# Reading a minibinder interface on a response regulator receiver protein

A lone phenylalanine is the only aromatic residue at this site on a response regulator receiver protein from Dethiosulfovibrio. It sits on a helix among small, hydrophobic and acidic side chains.

Target: MTRVMVVDDDLSVCATLVAFLEDCGYEVYSFNSGESAYEWIRTNRVDVAVVDLRLPAMSGDRLILNMRELLPDLPCVIYTGSPDFDPGSQYVELENVPVFRKPLVDLTVLLDEIEALSQEVSSHGVDHGSGR

Starting minibinder, 86 residues: PSERERRVIVEGAVEELIPELEPLIPESLLENVRTAMRLMASPSLRRRMYNVIRRMLEEYADHVPEKKEKIEKVIEKLEKVYEALN

Structure prediction before any mutation:
Amino acid sequence: MTRVMVVDDDLSVCATLVAFLEDCGYEVYSFNSGESAYEWIRTNRVDVAVVDLRLPAMSGDRLILNMRELLPDLPCVIYTGSPDFDPGSQYVELENVPVFRKPLVDLTVLLDEIEALSQEVSSHGVDHGSGR
Amino acid sequence: PSERERRVIVEGAVEELIPELEPLIPESLLENVRTAMRLMASPSLRRRMYNVIRRMLEEYADHVPEKKEKIEKVIEKLEKVYEALN
Repeated sequence: MTRVMVVDDDLSVCATLVAFLEDCGYEVYSFNSGESAYEWIRTNRVDVAVVDLRLPAMSGDRLILNMRELLPDLPCVIYTGSPDFDPGSQYVELENVPVFRKPLVDLTVLLDEIEALSQEVSSHGVDHGSGR
Repeated sequence: PSERERRVIVEGAVEELIPELEPLIPESLLENVRTAMRLMASPSLRRRMYNVIRRMLEEYADHVPEKKEKIEKVIEKLEKVYEALN
């Protein structure tokens, strides 16, 4: 079962994403701070992370960089209400991270991206040395 | 219940439960709940939408302990609406 992490300090965003992602068959883990998400990922596996940019204390872009030090191939999506955010302009490492802006009129576009990213990683990764 | 009766049940539930939730949850979540409640009138979506609404409210309530008991009472009423639709 694909494991999706959701990090957002907006509780309504978390509640909505958790409910719809679970309905799609994902195992979902939600966090309201970058610090709690980072601590959890140190000992737990996730296949995709959906991260808000504006988090208390640790920004979402910083969180993604920190998580990728532990999991270099972790697919991430930024889901944010921040205007004019371009991940590549601030951190070149994030230039290929998909960005979706809140609110989404049609949440299915975000759900489809999560599915696509999970398929890129979902070779079961029994031996990550193969590079599938 | 007939299709017409199900629509009446759902609209009655919206009229009762949405005002109860309004002071308990953010407006954006309230709109998601309202939309999903109306979809419960559809036999093909009823169980899925009920489960989605319940999960949205449970997830939110876990983060707002001062409102959790009141939200759980609305979930109980929603369960009775779901049972009446079946």

Every structure and outcome here is a computed prediction, untested by experiment.

Initially, the binder's third helix, from Arg48 to His63, lies along the target's helix from Asp23 to Leu11, with binder Val52 against that phenylalanine, Phe20. The binder's second helix meets target Ser12, Ala15 and Thr16. Each mutant is made from the running best and compared with it.

## Asparagine in place of Arg48

Q: Does asparagine in place of binder Arg48 improve, impair or maintain predicted binding?

A: It likely impairs it. Arg48 forms a salt bridge with target Asp23, which short, neutral asparagine cannot do. The mutant has no reliable pose.

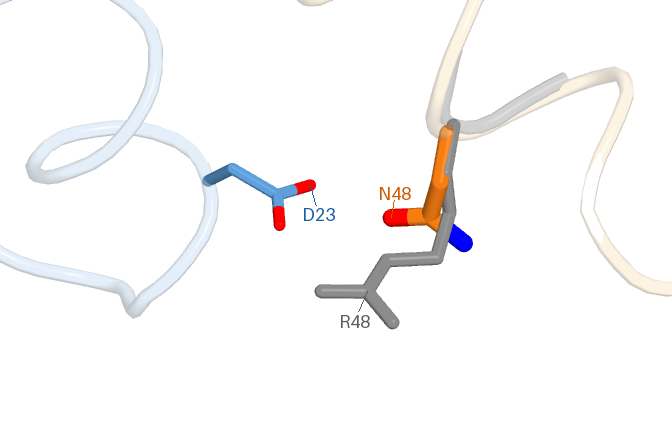
Asparagine (orange) in place of Arg48 (gray), overlaid on the earlier pose beside target Asp23 (blue). Throughout, dashed lines are the polar contacts of just the one model drawn; a bond that most other predictions lack is treated as absent in the text.

## Glutamine in place of Glu59

Q: How is predicted binding affected by glutamine in place of binder Glu59?

A: Negatively. Glu59, on the third helix, rests against target Ala15 and Val18. Those contacts do not explain why a similarly sized neutral residue leaves the pose uncertain.

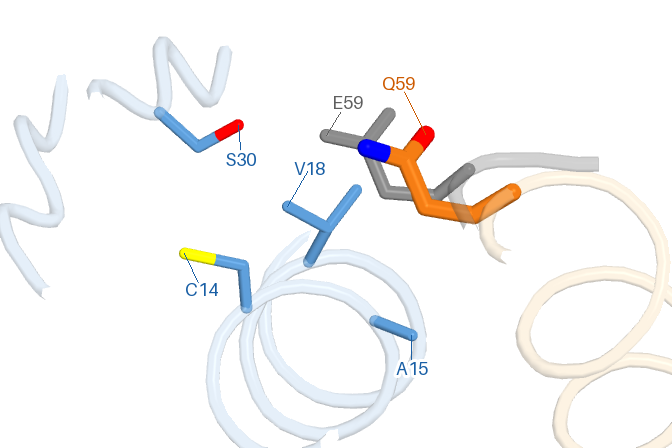
Glutamine in place of Glu59, with target Cys14, Ala15, Val18 and Ser30.

## Proline in place of Met56, phenylalanine in place of Glu59

Q: Would proline at binder position 56 with phenylalanine at 59 improve our predicted hit?

A: No, a large setback, with no dependable pose. Met56 covers target Thr16 and Ala19, and proline tends to break helices. That makes proline the likelier culprit, though neither replacement is isolated.

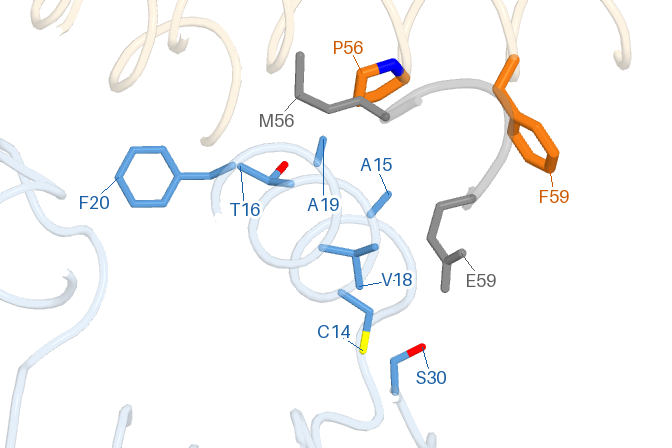
Proline and phenylalanine at 56 and 59, with target Ala15, Thr16, Val18, Ala19 and neighbours.

## Glutamate in place of Arg48

Q: Is glutamate in place of binder Arg48 a predicted improvement or regression?

A: A large regression, and the binder cannot be placed reliably. The salt bridge partner of target Asp23 becomes another acid, which probably repels it.

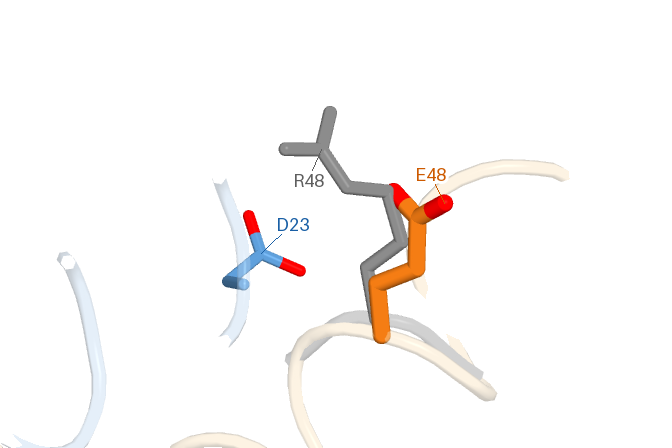
Glutamate in place of Arg48, overlaid on the earlier pose beside target Asp23.

## Tyrosine in place of Arg6

Q: Is predicted binding enhanced by tyrosine in place of binder Arg6?

A: Yes, enhanced, and this becomes the running best. Neither side chain at this first-helix position touches the target consistently, so the contacts leave the gain unexplained.

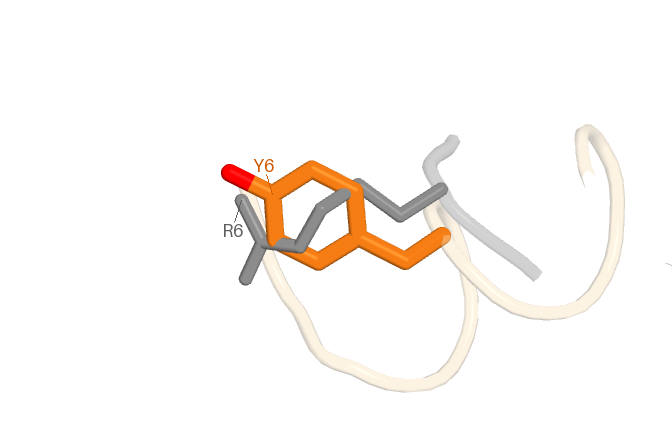
Tyrosine in place of Arg6, with the old binder overlaid on the new pose and no target residue nearby.

## Lysine in place of Pro26, serine in place of Met56

Q: Is lysine at binder position 26 with serine at 56 predicted to be affinity-enhancing, reducing or neutral?

A: Strongly affinity-reducing, without a settled pose. Pro26, in a loop, only grazes target Ser12, whereas Met56 now spans Thr16, Ala19 and Phe20. Shrinking methionine plausibly costs more, though the two effects are mixed.

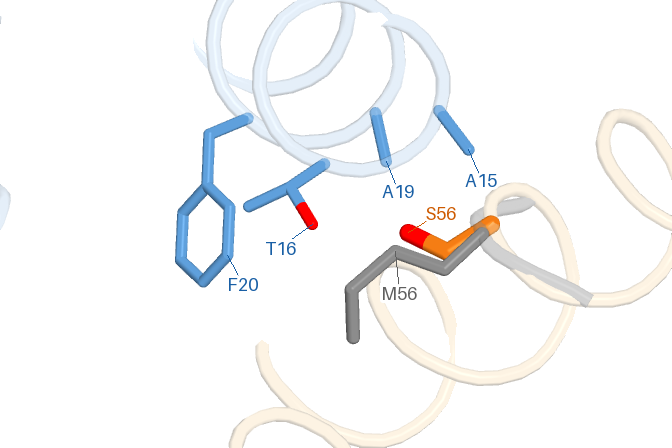
Serine in place of Met56, overlaid on the earlier pose with target Ala15, Thr16, Ala19 and Phe20.

## Asparagine in place of Arg48, with Tyr6 present

Q: Does asparagine in place of binder Arg48 now improve, impair or maintain predicted binding?

A: It likely impairs it severely. The pose is again uncertain, suggesting that Tyr6 cannot compensate for losing the salt bridge to target Asp23.

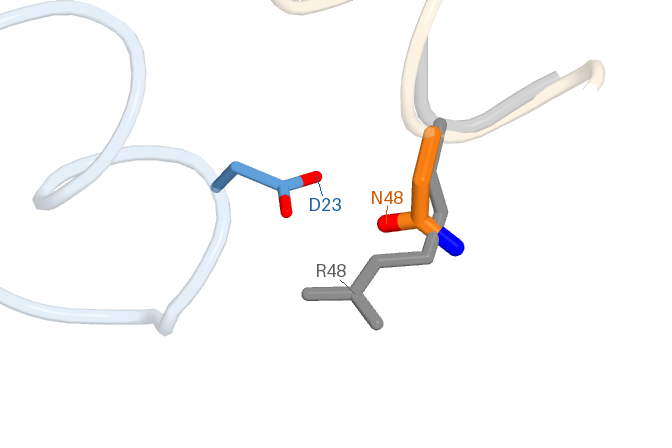
Asparagine in place of Arg48, overlaid on the earlier pose near target Asp23.

## Lysine in place of Glu27

Q: How is predicted binding affected by lysine in place of binder Glu27?

A: It isn't, really, and the running best stays. Neither residue at this second-helix position holds a steady target contact, which may be why reversing the charge matters so little.

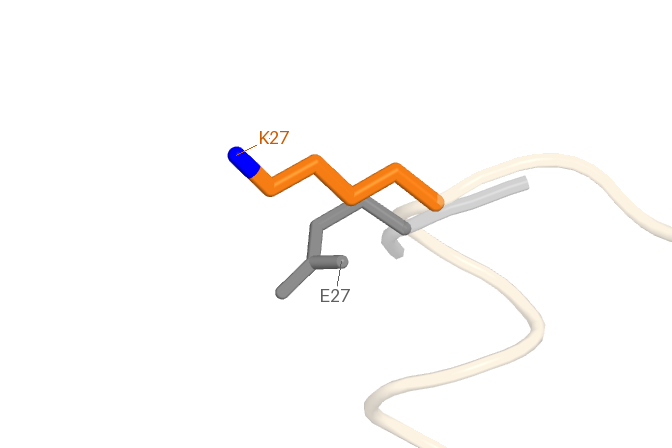
Lysine in place of Glu27, with no target residue close enough to draw.

## Methionine in place of Leu29 and Arg48

Q: Would methionine at both binder positions 29 and 48 improve our predicted hit?

A: No, a major setback, with no trustworthy pose. Leu29, on the second helix, leans on target Ser12. Methionine at 48 has length but no charge to offer Asp23, and either replacement could contribute.

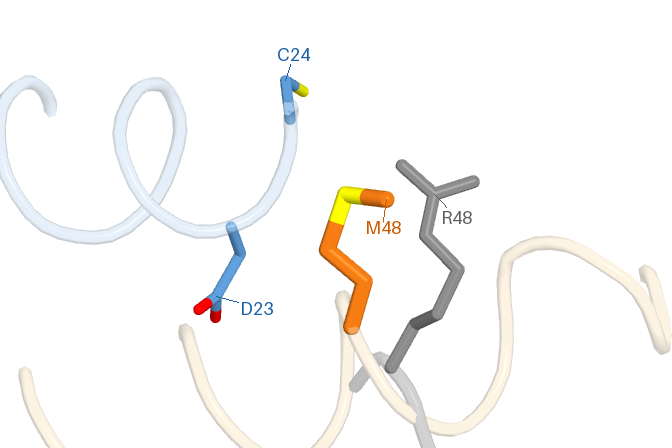
Methionine in place of Arg48, with target Asp23 and Cys24.

## Methionine in place of Leu29, aspartate in place of Arg55

Q: Is methionine at binder position 29 with aspartate at 55 a predicted improvement or regression?

A: A steep regression, leaving the pose unresolved. Arg55 lies over target Ala19 and pairs with Glu22, which aspartate would probably repel. Changing Leu29 against target Ser12 may add to the damage.

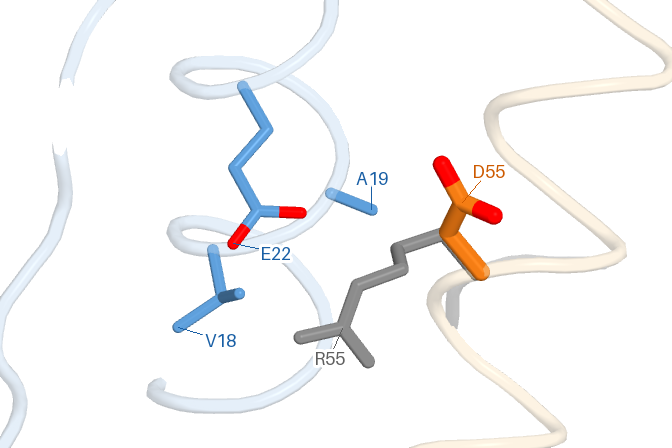
Aspartate in place of Arg55, overlaid on the earlier pose with target Val18, Ala19 and Glu22.

## Lysine in place of Ser28, tyrosine in place of Glu59

Q: Is predicted binding enhanced by lysine at binder position 28 with tyrosine at 59?

A: Yes, greatly, and both enter the running best. Ser28 only brushes target Ser12, while lysine packs against it and forms a salt bridge with loop residue Asp10.

Glu59 touches target Ala15 in the preceding design. Tyrosine spreads over Cys14, Ala15, Val18 and Ser30, and hydrogen-bonds to Ser30 on a strand. A ring suits this largely nonpolar patch, with a hydroxyl for its polar edge, but the credit cannot be divided between the replacements.

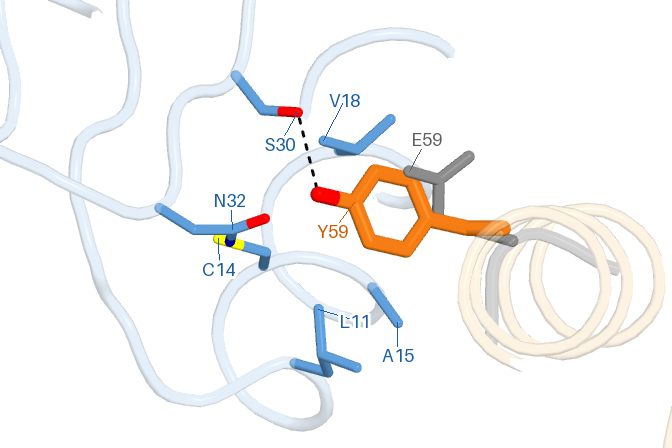
Tyrosine in place of Glu59, with target Cys14, Ala15, Val18, Ser30 and neighbours.

## Tyrosine in place of Arg55, alanine in place of His63

Q: Is tyrosine at binder position 55 with alanine at 63 predicted to be affinity-enhancing, reducing or neutral?

A: Sharply affinity-reducing. Tyrosine keeps contact with target Ala19 and Glu22 and adds Asp23, but the Glu22 salt bridge disappears and the pose shifts. Alanine, like His63, touches target Leu11. The lost charge is a plausible cause, though the smaller residue at 63 may matter too.

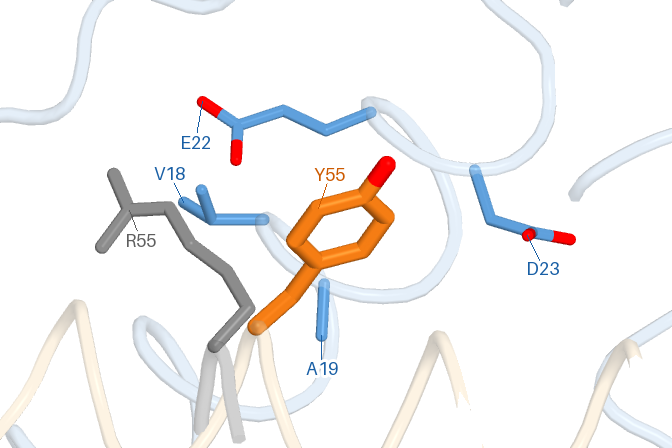
Tyrosine in place of Arg55, with target Val18, Ala19, Glu22 and Asp23.

## Serine in place of Tyr59, leucine in place of Tyr60

Q: Does serine at binder position 59 with leucine at 60 improve, impair or maintain predicted binding?

A: It likely impairs it badly, and no firm pose emerges. Serine is presumably too short to cover target Cys14 and Val18 or reach Ser30. The ring resting on target Leu11 goes at the same time.

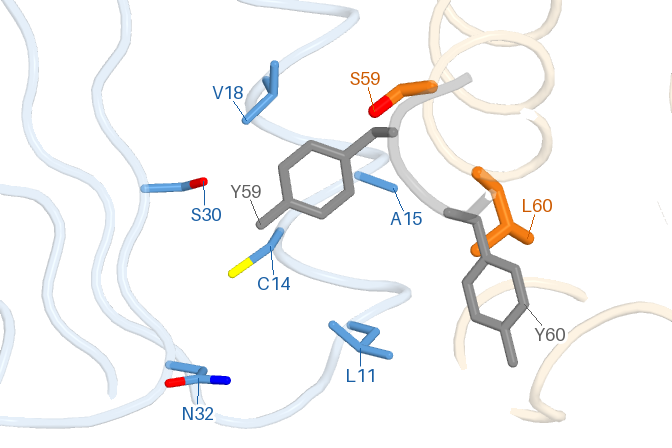
Serine and leucine at 59 and 60, with target Leu11, Cys14, Val18, Ser30 and neighbours.

## Threonine in place of Met56

Q: How is predicted binding affected by threonine in place of binder Met56?

A: Very negatively. Threonine touches target Ala15 instead of Thr16 and Ala19, and binder Val52 also loses Ala19. As the serine and proline mutants hint, this position seems to need a long, helix-friendly side chain to reach small target residues.

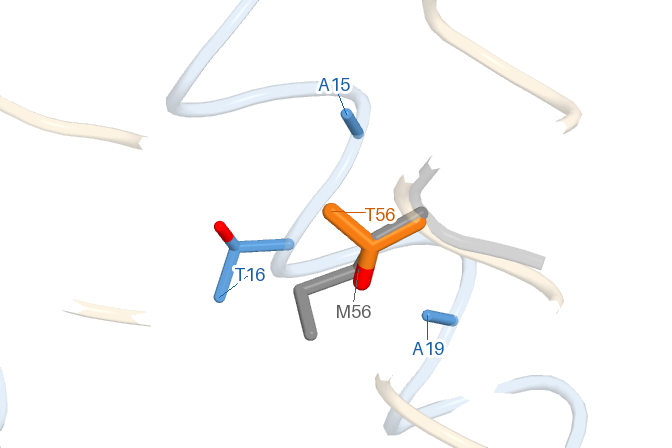
Threonine in place of Met56, with target Ala15, Thr16 and Ala19.

## Serine in place of Asn32, methionine in place of Tyr59

Q: Would serine at binder position 32 with methionine at 59 improve our predicted hit?

A: No, a large setback. Serine preserves the second helix's hydrogen bond to target Thr16. Methionine covers target Cys14, Ala15 and Val18 but loses Ser30, and binder Leu29 slips off Ala15. This points toward the tyrosine, without clearing the serine.

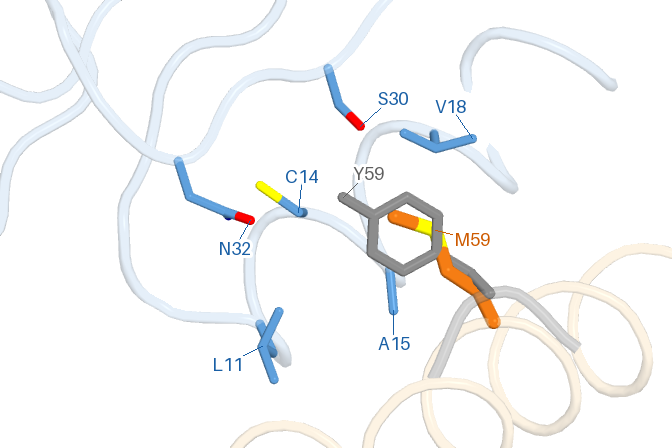
Methionine in place of Tyr59, with target Cys14, Ala15, Val18, Ser30 and neighbours.

## Tyrosine in place of Leu29

Q: Is tyrosine in place of binder Leu29 a predicted improvement or regression?

A: A large regression, with the placement in doubt. Leucine sits against target Ser12 and Ala15, where a longer, rigid ring may not fit.

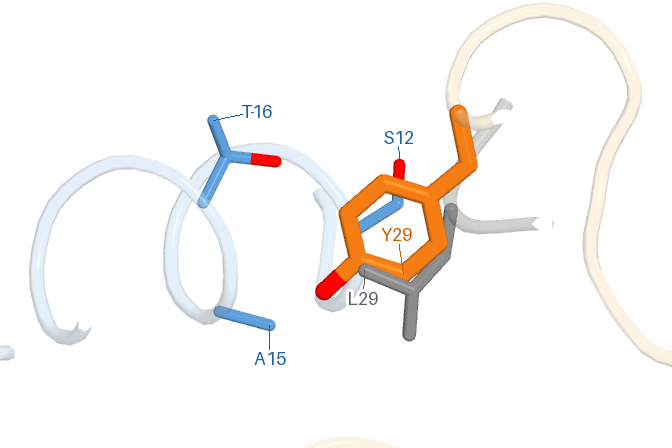
Tyrosine in place of Leu29, with target Ser12, Ala15 and Thr16.

## Asparagine in place of Arg48, with Lys28 and Tyr59 present

Q: Is predicted binding enhanced by asparagine in place of binder Arg48 in this setting?

A: No, diminished. A pose survives this time, perhaps held by the newer contacts, but asparagine only skims target Asp23, where arginine supplies both packing and a salt bridge.

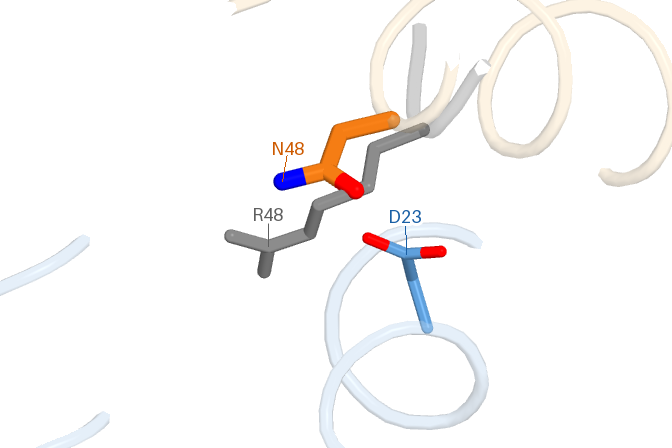
Asparagine in place of Arg48, beside target Asp23.

## Lysine in place of Arg55, phenylalanine in place of Tyr59

Q: Is lysine at binder position 55 with phenylalanine at 59 predicted to be affinity-enhancing, reducing or neutral?

A: Affinity-reducing. Lysine retains arginine's contacts, including the salt bridge to target Glu22. Phenylalanine keeps target Cys14, Ala15 and Val18 but loses Ser30, and binder Val52 leaves Ala19. The missing hydroxyl is a reasonable suspect, though it is not tested alone.

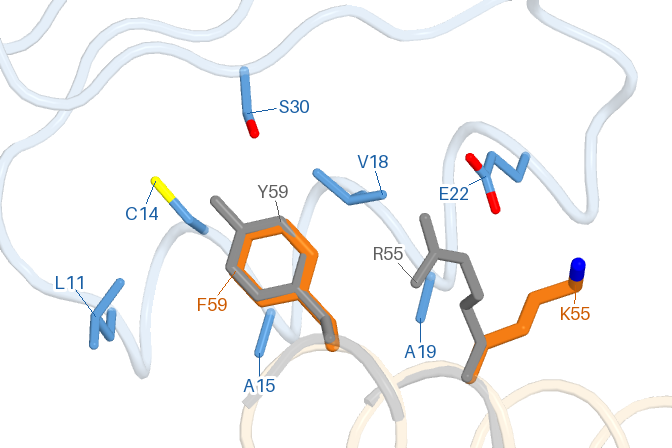
Lysine and phenylalanine at 55 and 59, with target Ala15, Val18, Ala19, Glu22, Ser30 and neighbours.

## Glutamine in place of Leu29

Q: Does glutamine in place of binder Leu29 improve, impair or maintain predicted binding?

A: It likely impairs it greatly, and the pose becomes unreliable. A polar amide replaces the hydrocarbon against target Ser12 and Ala15. Since tyrosine and both methionine mutants also fare poorly, leucine's shape may matter alongside its hydrophobicity.

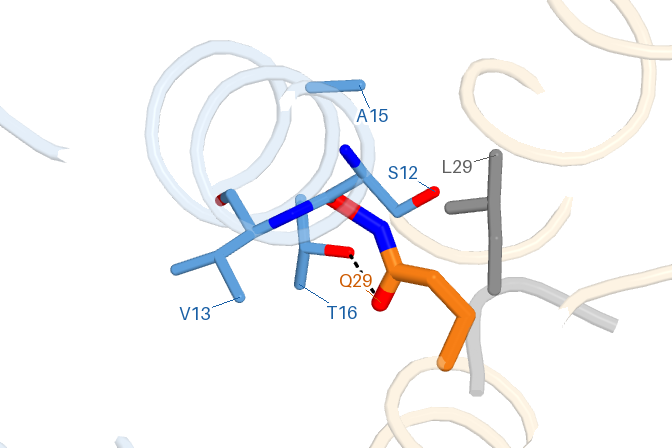
Glutamine in place of Leu29, with target Ser12, Val13, Ala15 and Thr16.

## What this target wants

The overall best carries Tyr6, Lys28 and Tyr59. It is predicted to bind far better than the start, with a confidently modelled interface.

Final design: PSEREYRVIVEGAVEELIPELEPLIPEKLLENVRTAMRLMASPSLRRRMYNVIRRMLEYYADHVPEKKEKIEKVIEKLEKVYEALN

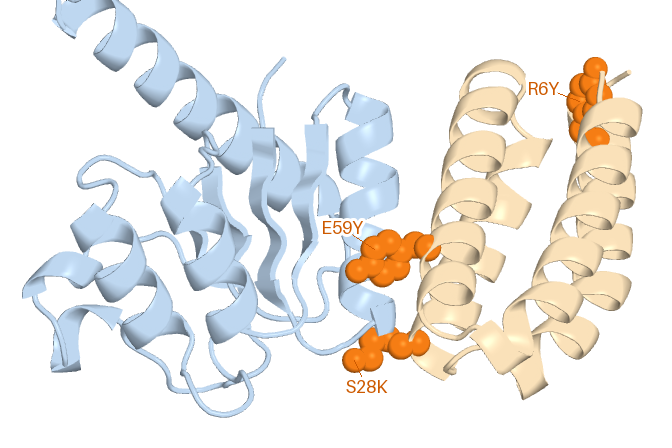
The final complex, with the target pale blue, the binder pale orange and the changed side chains as orange spheres.

The predictions favor positive binder residues facing the target's acids: Arg48 at Asp23, Arg55 at Glu22 and Lys28 at Asp10. Arg48 has the clearest support, because it is replaced on its own.

Between these charges, they favor hydrophobic packing: binder Leu29 on target Ser12 and Ala15, and Met56 on Thr16 and Ala19. Binder Val52, never varied, covers target Ala19 and Phe20. At binder position 59 they favor tyrosine, covering Cys14, Ala15 and Val18 while hydrogen-bonding to Ser30, although it is only ever introduced or removed alongside another replacement. Binder Asn32 hydrogen-bonds to target Thr16, and Tyr60 and His63 rest on Leu11. Tyr6 is favored for reasons the interface does not reveal.

The predictions argue against acidic or neutral residues at 48 and probably 55, short side chains at 56, bulky or polar ones at 29, and giving up the reach to target Ser30 from 59.